Q: The target is a cupin type-2 domain-containing protein: MCAGLAACPPRTGYLACHRHTQAEIYYITAGSGVVVIDGTEHVVSKGAVVFIPGDAEHGVRNEGEESLEWFYVFPTAGFGDVVYRFSRETKL

The starting nanobody, numbered sequentially like the target, is: QVQLQESGGGLVQAGGSLRLSCAASGGTDSIYLMAWFRQAPGKAREFAAGINRSGSTKDYEDSVKGRFTISRDNAKNTMYLQMNSLKPEDTAVYYCAAPGFIDYSQRWAEQNYAYWGKGTQVTVSS

Structure prediction before any mutation:
Amino acid sequence: MCAGLAACPPRTGYLACHRHTQAEIYYITAGSGVVVIDGTEHVVSKGAVVFIPGDAEHGVRNEGEESLEWFYVFPTAGFGDVVYRFSRETKL
Amino acid sequence: QVQLQESGGGLVQAGGSLRLSCAASGGTDSIYLMAWFRQAPGKAREFAAGINRSGSTKDYEDSVKGRFTISRDNAKNTMYLQMNSLKPEDTAVYYCAAPGFIDYSQRWAEQNYAYWGKGTQVTVSS
Repeated sequence: MCAGLAACPPRTGYLACHRHTQAEIYYITAGSGVVVIDGTEHVVSKGAVVFIPGDAEHGVRNEGEESLEWFYVFPTAGFGDVVYRFSRETKL
Repeated sequence: QVQLQESGGGLVQAGGSLRLSCAASGGTDSIYLMAWFRQAPGKAREFAAGINRSGSTKDYEDSVKGRFTISRDNAKNTMYLQMNSLKPEDTAVYYCAAPGFIDYSQRWAEQNYAYWGKGTQVTVSS
């Protein structure tokens, strides 16, 4: 298994919607925001546990005034096995 | 929206120095990381140097370590790249970038970067 820490900064932070074959878990460590899973929005805050099924389209946004921070886990030995696939344009 | 504007590129002889600047505007309180990426002719864009908001984390691609120094002035919302001992291999378009989100296990992965400047050309002649 491999794991990491991530953050969406206040007001403008987001993780574009994408998918990968691996299931994923988020544990929200600070702040509040929205996790989108297969088009459904889930309001989350510190202490929330989020299960993202394999191949589910998901993203994160933070329109709030505090950093949204989370711990994430993949079932693979390393990040090199996780291939991100984006189903819509990333904002640039 | 975060907006980034590079300046300071140009033509310089090998062994010379340049200082690049990247001015940030629009939501700058939310910029936790900034990075320089560069794209040499015919090559993929690659990470060159990166810095966090406080300056406590600075990182460099191996080929530029010891020659390039990244810094930032938060009062001016500006990041700098001091490039010394320049080589012809440093010839590239240099891009300032900021991420949409931070992955602390992969801070400098290009895929995390949502906000990009237009780039500034650096040419190092022999």

A: Every structure and binding outcome here is a prediction from modelled target–binder complexes, not a measurement.

Q: What does Y104G do in the binder's CDR3?

A: Predicted affinity falls sharply. Y104 packs against target L5, A6 and A7, and its backbone hydrogen-bonds to that of L5. With glycine, the binder has no reliable modelled placement. Losing the ring and loosening the backbone probably both contribute.

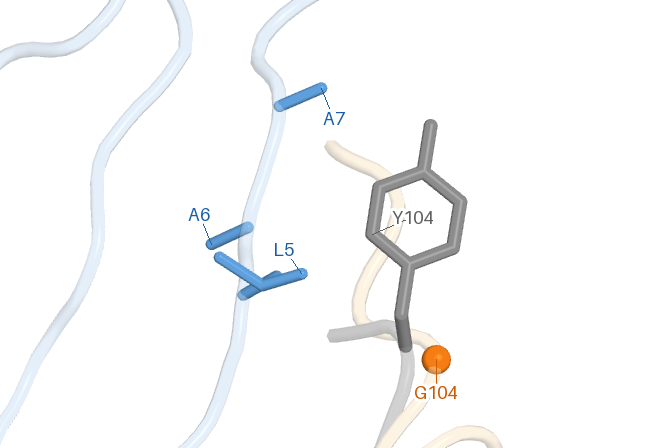
Y104G is shown with the old side chain in gray, the new residue in orange and target residues L5, A6 and A7 in blue. Only one of the repeated predictions is pictured each time, with dashes for its possible hydrogen bonds; only those that persist from model to model count as bonds in the text.

Q: What about Q111R, further along CDR3?

A: It is predicted to be neutral. The glutamine only grazes target Y84, whereas arginine rests against Y72 and Y84 and forms a salt bridge with E24. Losses in CDR1 may offset this: binder D29 loses its salt bridge to target R11, and binder S30 its hydrogen bond to the target's P10 backbone. The starting design remains the reference.

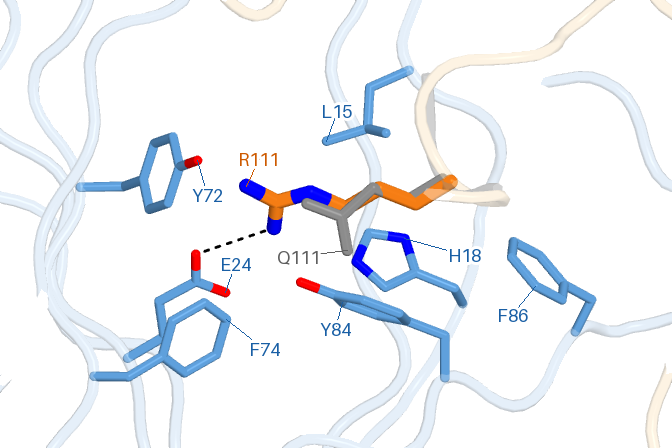
Q111R is shown near target E24, Y72 and Y84, with the old binder laid onto the new pose.

Q: And G100V, also in CDR3?

A: Predicted affinity holds level, so glycine stays. Valine keeps the backbone hydrogen bond to target Y14 and adds packing there. However, binder A114 loses its packing on Y14, and the same CDR1 bonds disappear, perhaps cancelling the gains.

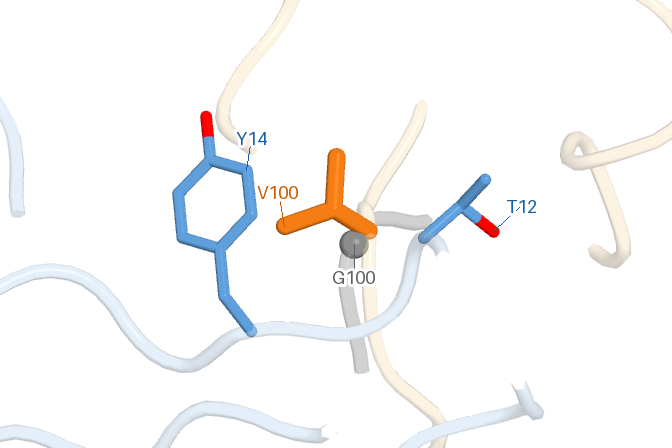
G100V is shown beside target T12 and Y14.

Q: How does Y32T fare in CDR1?

A: It performs about like the reference in silico and is not kept. The tyrosine lies against target P9 and S67, while threonine makes no lasting contact. New contacts in CDR3, including a hydrogen bond from binder Q106 to target Y72, may compensate.

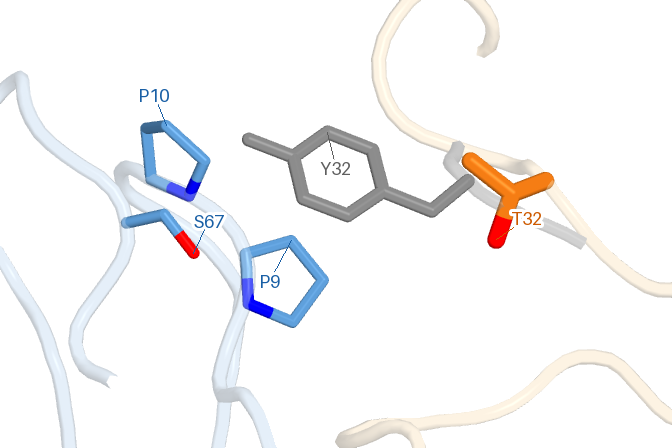
Y32T is shown with target P9, P10 and S67.

Q: What happens with F101W in CDR3?

A: The modelled interaction gets stronger, and this design becomes the reference. Phenylalanine touches target A6, C8 and L15. Tryptophan keeps A6 and L15, gives up C8, and reaches Y14 and W70. Its larger ring system plausibly fills this hydrophobic, partly aromatic patch more completely.

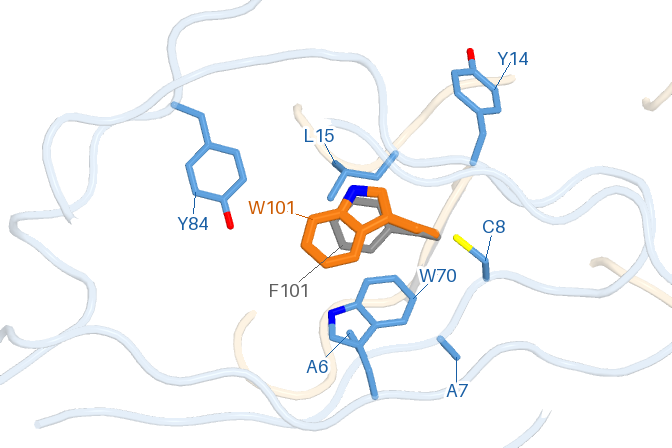
F101W is shown among target A6, C8, Y14, L15 and W70.

Q: With W101 in place, what does S30V do in CDR1?

A: Predicted affinity is essentially unchanged. Serine hydrogen-bonds to target R11 and the P10 backbone, whereas valine leans on P9 and P10. Trading polar bonds for nonpolar packing seems an even exchange, and serine stays.

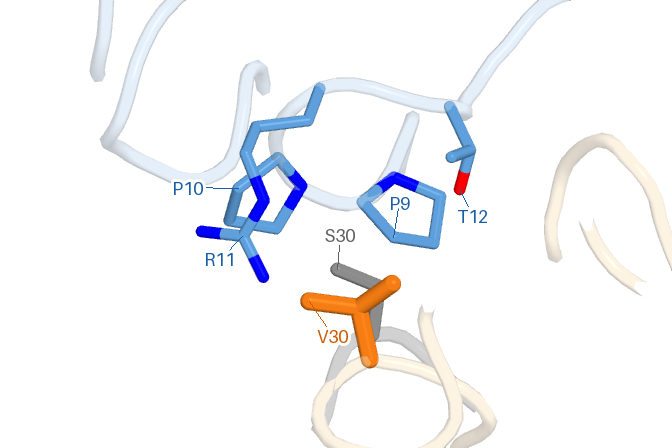
S30V is shown alongside target P9, P10, R11 and T12.

Q: And Y32S?

A: This design underperforms by a wide margin in silico. Serine loses the ring's contact with target P9, and binder D29 and S30 lose their polar links to target R11 and P10. Threonine has similar losses at no predicted cost in the starting design, so contacts alone do not explain the difference. Either the substituted residue or the W101 background could matter.

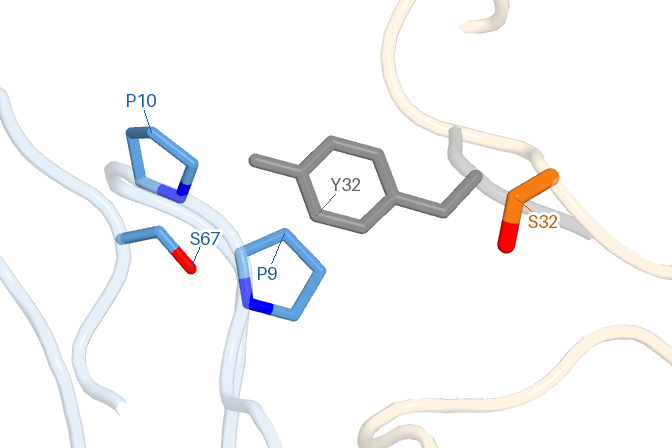
Y32S is shown with target P9, P10 and S67.

Q: What does D103Y do in CDR3?

A: It is predicted to be strongly deleterious. The aspartate both hydrogen-bonds to target Y72 and packs against it. With tyrosine, no dependable bound arrangement emerges, which suggests that a bulky ring is hard to accommodate here.

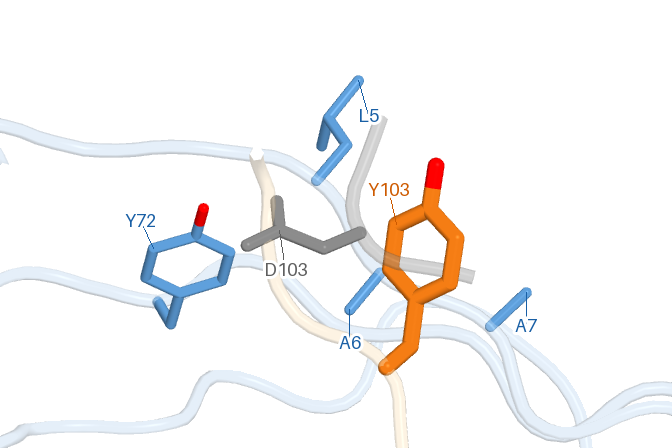
D103Y is shown near target L5, A6, A7 and Y72, with the variant laid onto the earlier design's pose.

Q: How about D103S?

A: Predicted affinity is lower, though the drop is smaller than with tyrosine. Serine retains the hydrogen bond to target Y72 but not the packing. A small polar group apparently does only part of the aspartate's job.

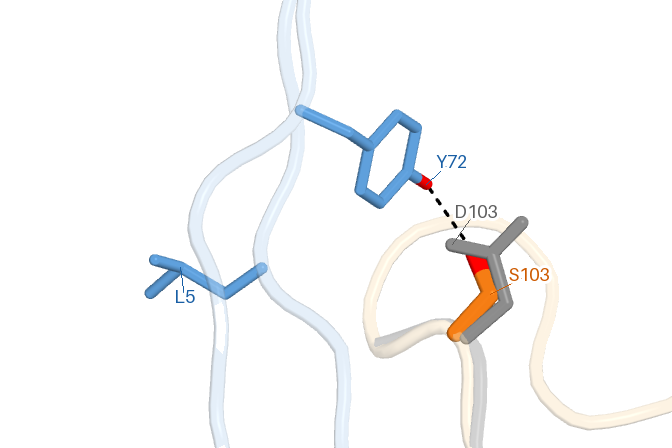
D103S is shown beside target L5 and Y72.

Q: What comes of I102L, next door?

A: The modelled interaction gets weaker. The backbone hydrogen bond to target A7 survives, but side-chain packing shifts from P9 to A7. Binder Y104 also loses target A6, and CDR1 loses its bonds to target R11. Isoleucine's branching close to the backbone may better support the extended shape that pairs with this target strand.

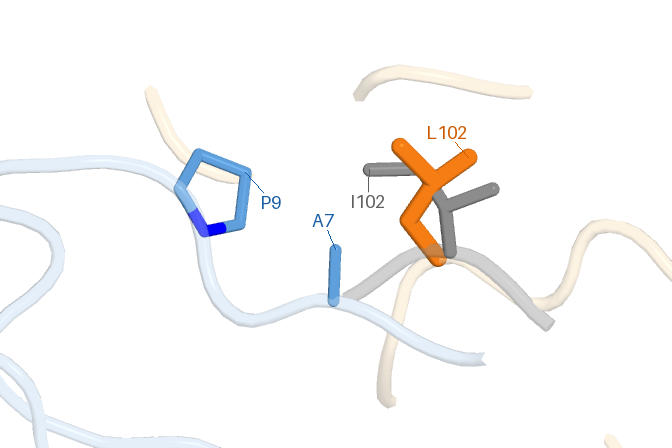
I102L is shown with target A7 and P9.

Q: What does Q111R do in the design carrying W101?

A: Predicted affinity rises, and the reference now carries F101W+Q111R. Glutamine and arginine both pack against target Y84 and F86. Elsewhere, binder V2 gains contact with target T12, while binder S30 loses its bond to target R11. Arginine's flat, charged end often suits aromatic rings, but the contacts give no clear explanation. Since the same mutation is neutral with F101, its value appears to depend on context.

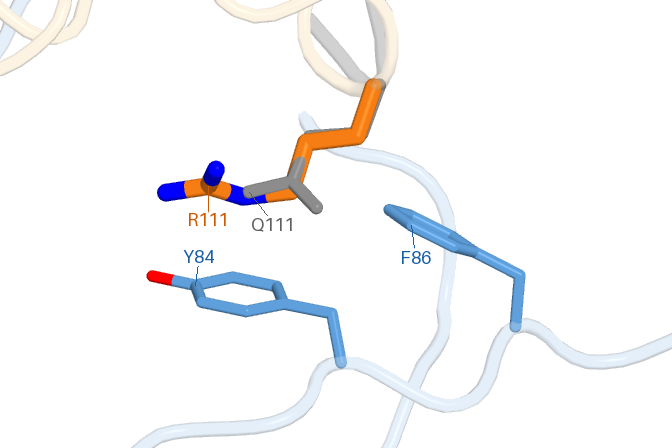
Q111R is shown beside target Y84 and F86.

Q: And Q106Y in CDR3?

A: The modelled interaction is about as strong as before, so glutamine stays. Tyrosine settles against target F79, which glutamine only brushes, but that extra packing brings no evident advantage.

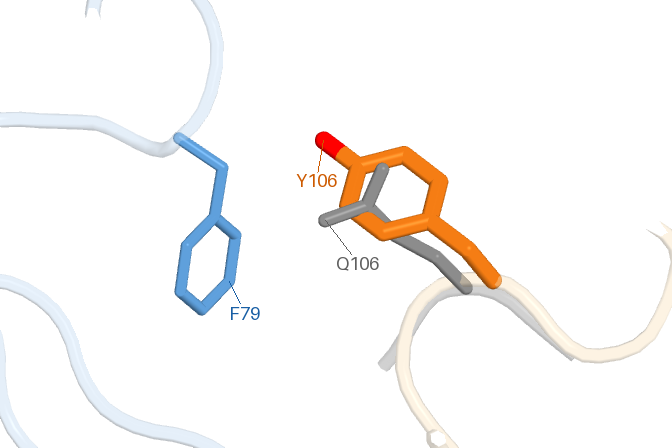
Q106Y is shown next to target F79.

Q: How does D103M compare with the reference?

A: Predicted affinity is far lower. Methionine packs against target Y72 and F79 but lacks the hydrogen bond to Y72, and binder S105 loses its own contact with F79. A longer, nonpolar chain seems a poor substitute for a compact polar one.

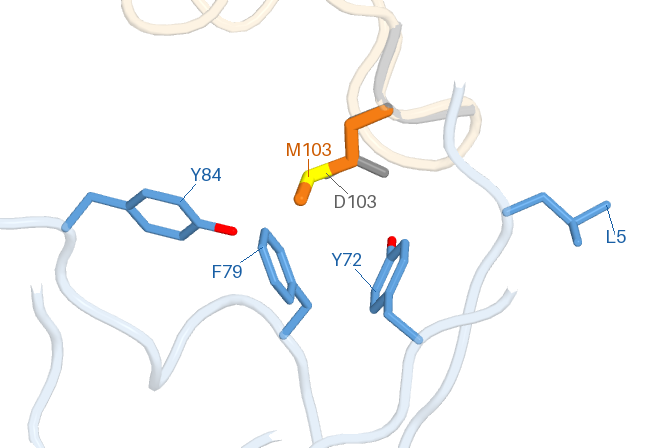
D103M is shown among target L5, Y72, F79 and Y84.

Q: What about Y104S?

A: The modelled interaction gets much weaker. As with glycine, the binder cannot be placed with confidence. Serine is less flexible than glycine, so the likely shared cause is the missing ring over target L5, A6 and A7.

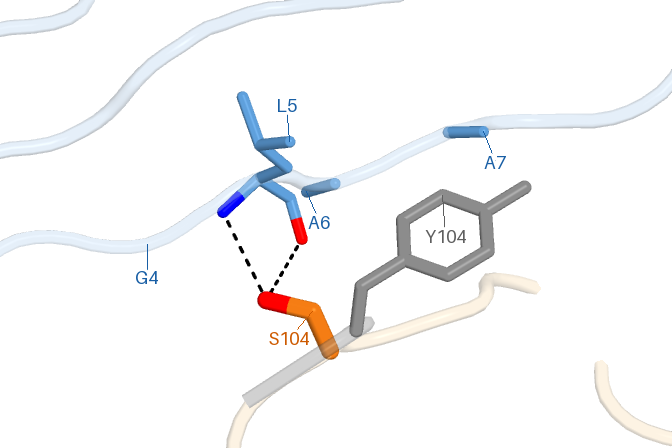
Y104S is shown along target G4, L5, A6 and A7.

Q: What is the effect of G100P?

A: It outperforms the reference in silico and is carried forward with F101W+Q111R. Proline preserves the backbone hydrogen bond to target Y14 and adds packing against it, while binder W101 regains its contact there. Valine also packs on Y14, without predicted benefit in the starting design. Proline's ring may therefore help by restraining the loop, although the backgrounds differ too.

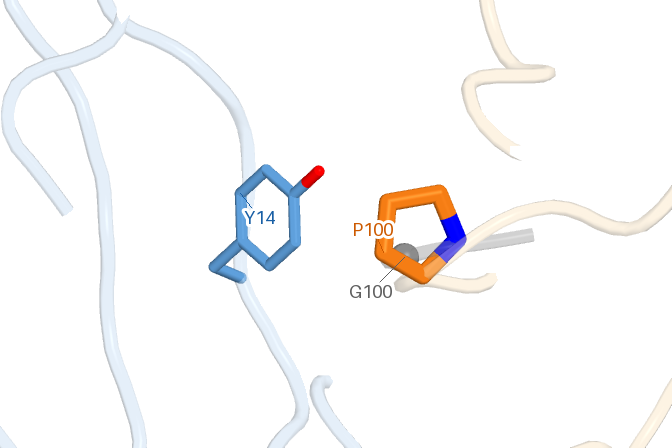
G100P is shown beside target Y14.

Q: And D103E?

A: Predicted affinity falls steeply. Glutamate keeps the charge, the hydrogen bond to target Y72 and the packing against it, so the contacts do not account for the drop. Its extra methylene may make the same interactions costlier to form.

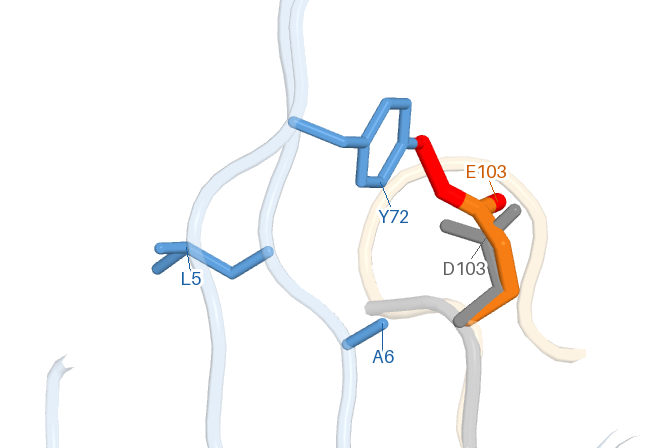
D103E is shown with target L5, A6 and Y72.

Q: How does Y104W fare?

A: It is predicted to be deleterious, though less so than glycine or serine. Tryptophan keeps the backbone bond to target L5 and the packing on L5 and A6, but loses A7. Binder S30 also loses its bond to target P10. An aromatic ring seems useful here, with tyrosine's shape the closer fit.

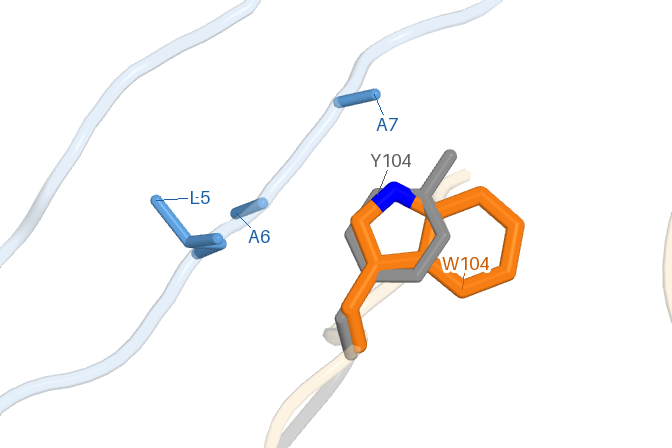
Y104W is shown along target L5, A6 and A7.

Q: What happens with R111L?

A: The design underperforms heavily in silico. Leucine touches both target Y84 and F86, whereas arginine in this reference packs only on Y84, so lost contacts are not the explanation. Arginine's charge or reach may supply something that leucine cannot.

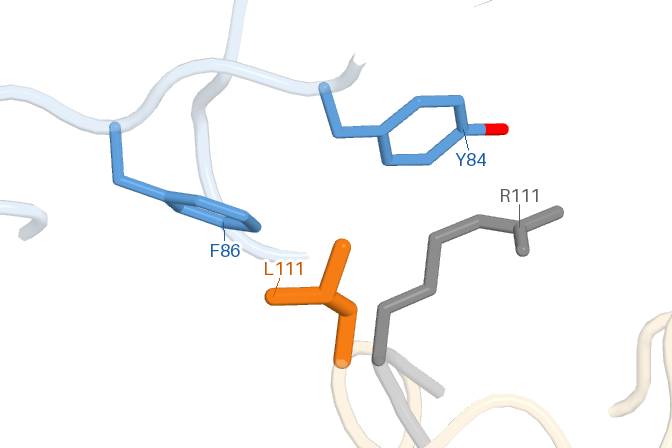
R111L is shown beside target Y84 and F86.

Q: What does A114E do, near the end of CDR3?

A: Predicted affinity is higher, making this the reference. Alanine scarcely reaches target Y14. Glutamate packs against it and forms a salt bridge with R88, in a target helix. Its length and negative charge probably let it serve both partners.

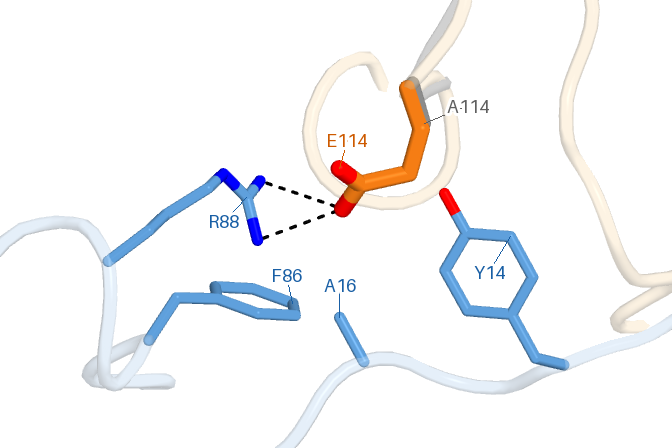
A114E is shown among target Y14, A16, F86 and R88.

Q: Which design is best overall?

A: G100P+F101W+Q111R+A114E has far higher predicted affinity than the start, and its interface is modelled with confidence. Its sequence is: QVQLQESGGGLVQAGGSLRLSCAASGGTDSIYLMAWFRQAPGKAREFAAGINRSGSTKDYEDSVKGRFTISRDNAKNTMYLQMNSLKPEDTAVYYCAAPPWIDYSQRWAERNYEYWGKGTQVTVSS

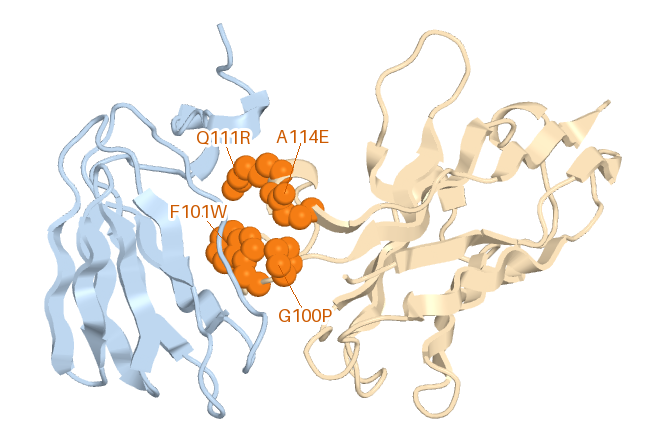
The whole final complex is shown with the target in pale blue, the binder in pale orange and the side chains that differ from the start as orange spheres.

Q: What does this target want from a binder?

A: The predictions favor an interface carried by CDR3, with the backbones of binder positions 100, 102 and 104 hydrogen-bonded to target Y14, A7 and L5, respectively. Along that stretch they favor a rigid proline at 100, a broad tryptophan at 101, a branched isoleucine at 102, a short aspartate at 103 for target Y72, and a tyrosine at 104 against the target strand. Further along, they favor arginine at 111 beside target Y84, once binder W101 is present, and glutamate at 114 to reach target Y14 and R88.

In CDR1, keeping Y32 against target P9 is the safer choice, while binder positions 30 and 106 each tolerate the substitution tried. The predictions argue against removing or enlarging the ring at 104, putting leucine at 102 or 111, and replacing the aspartate at 103, especially with anything longer.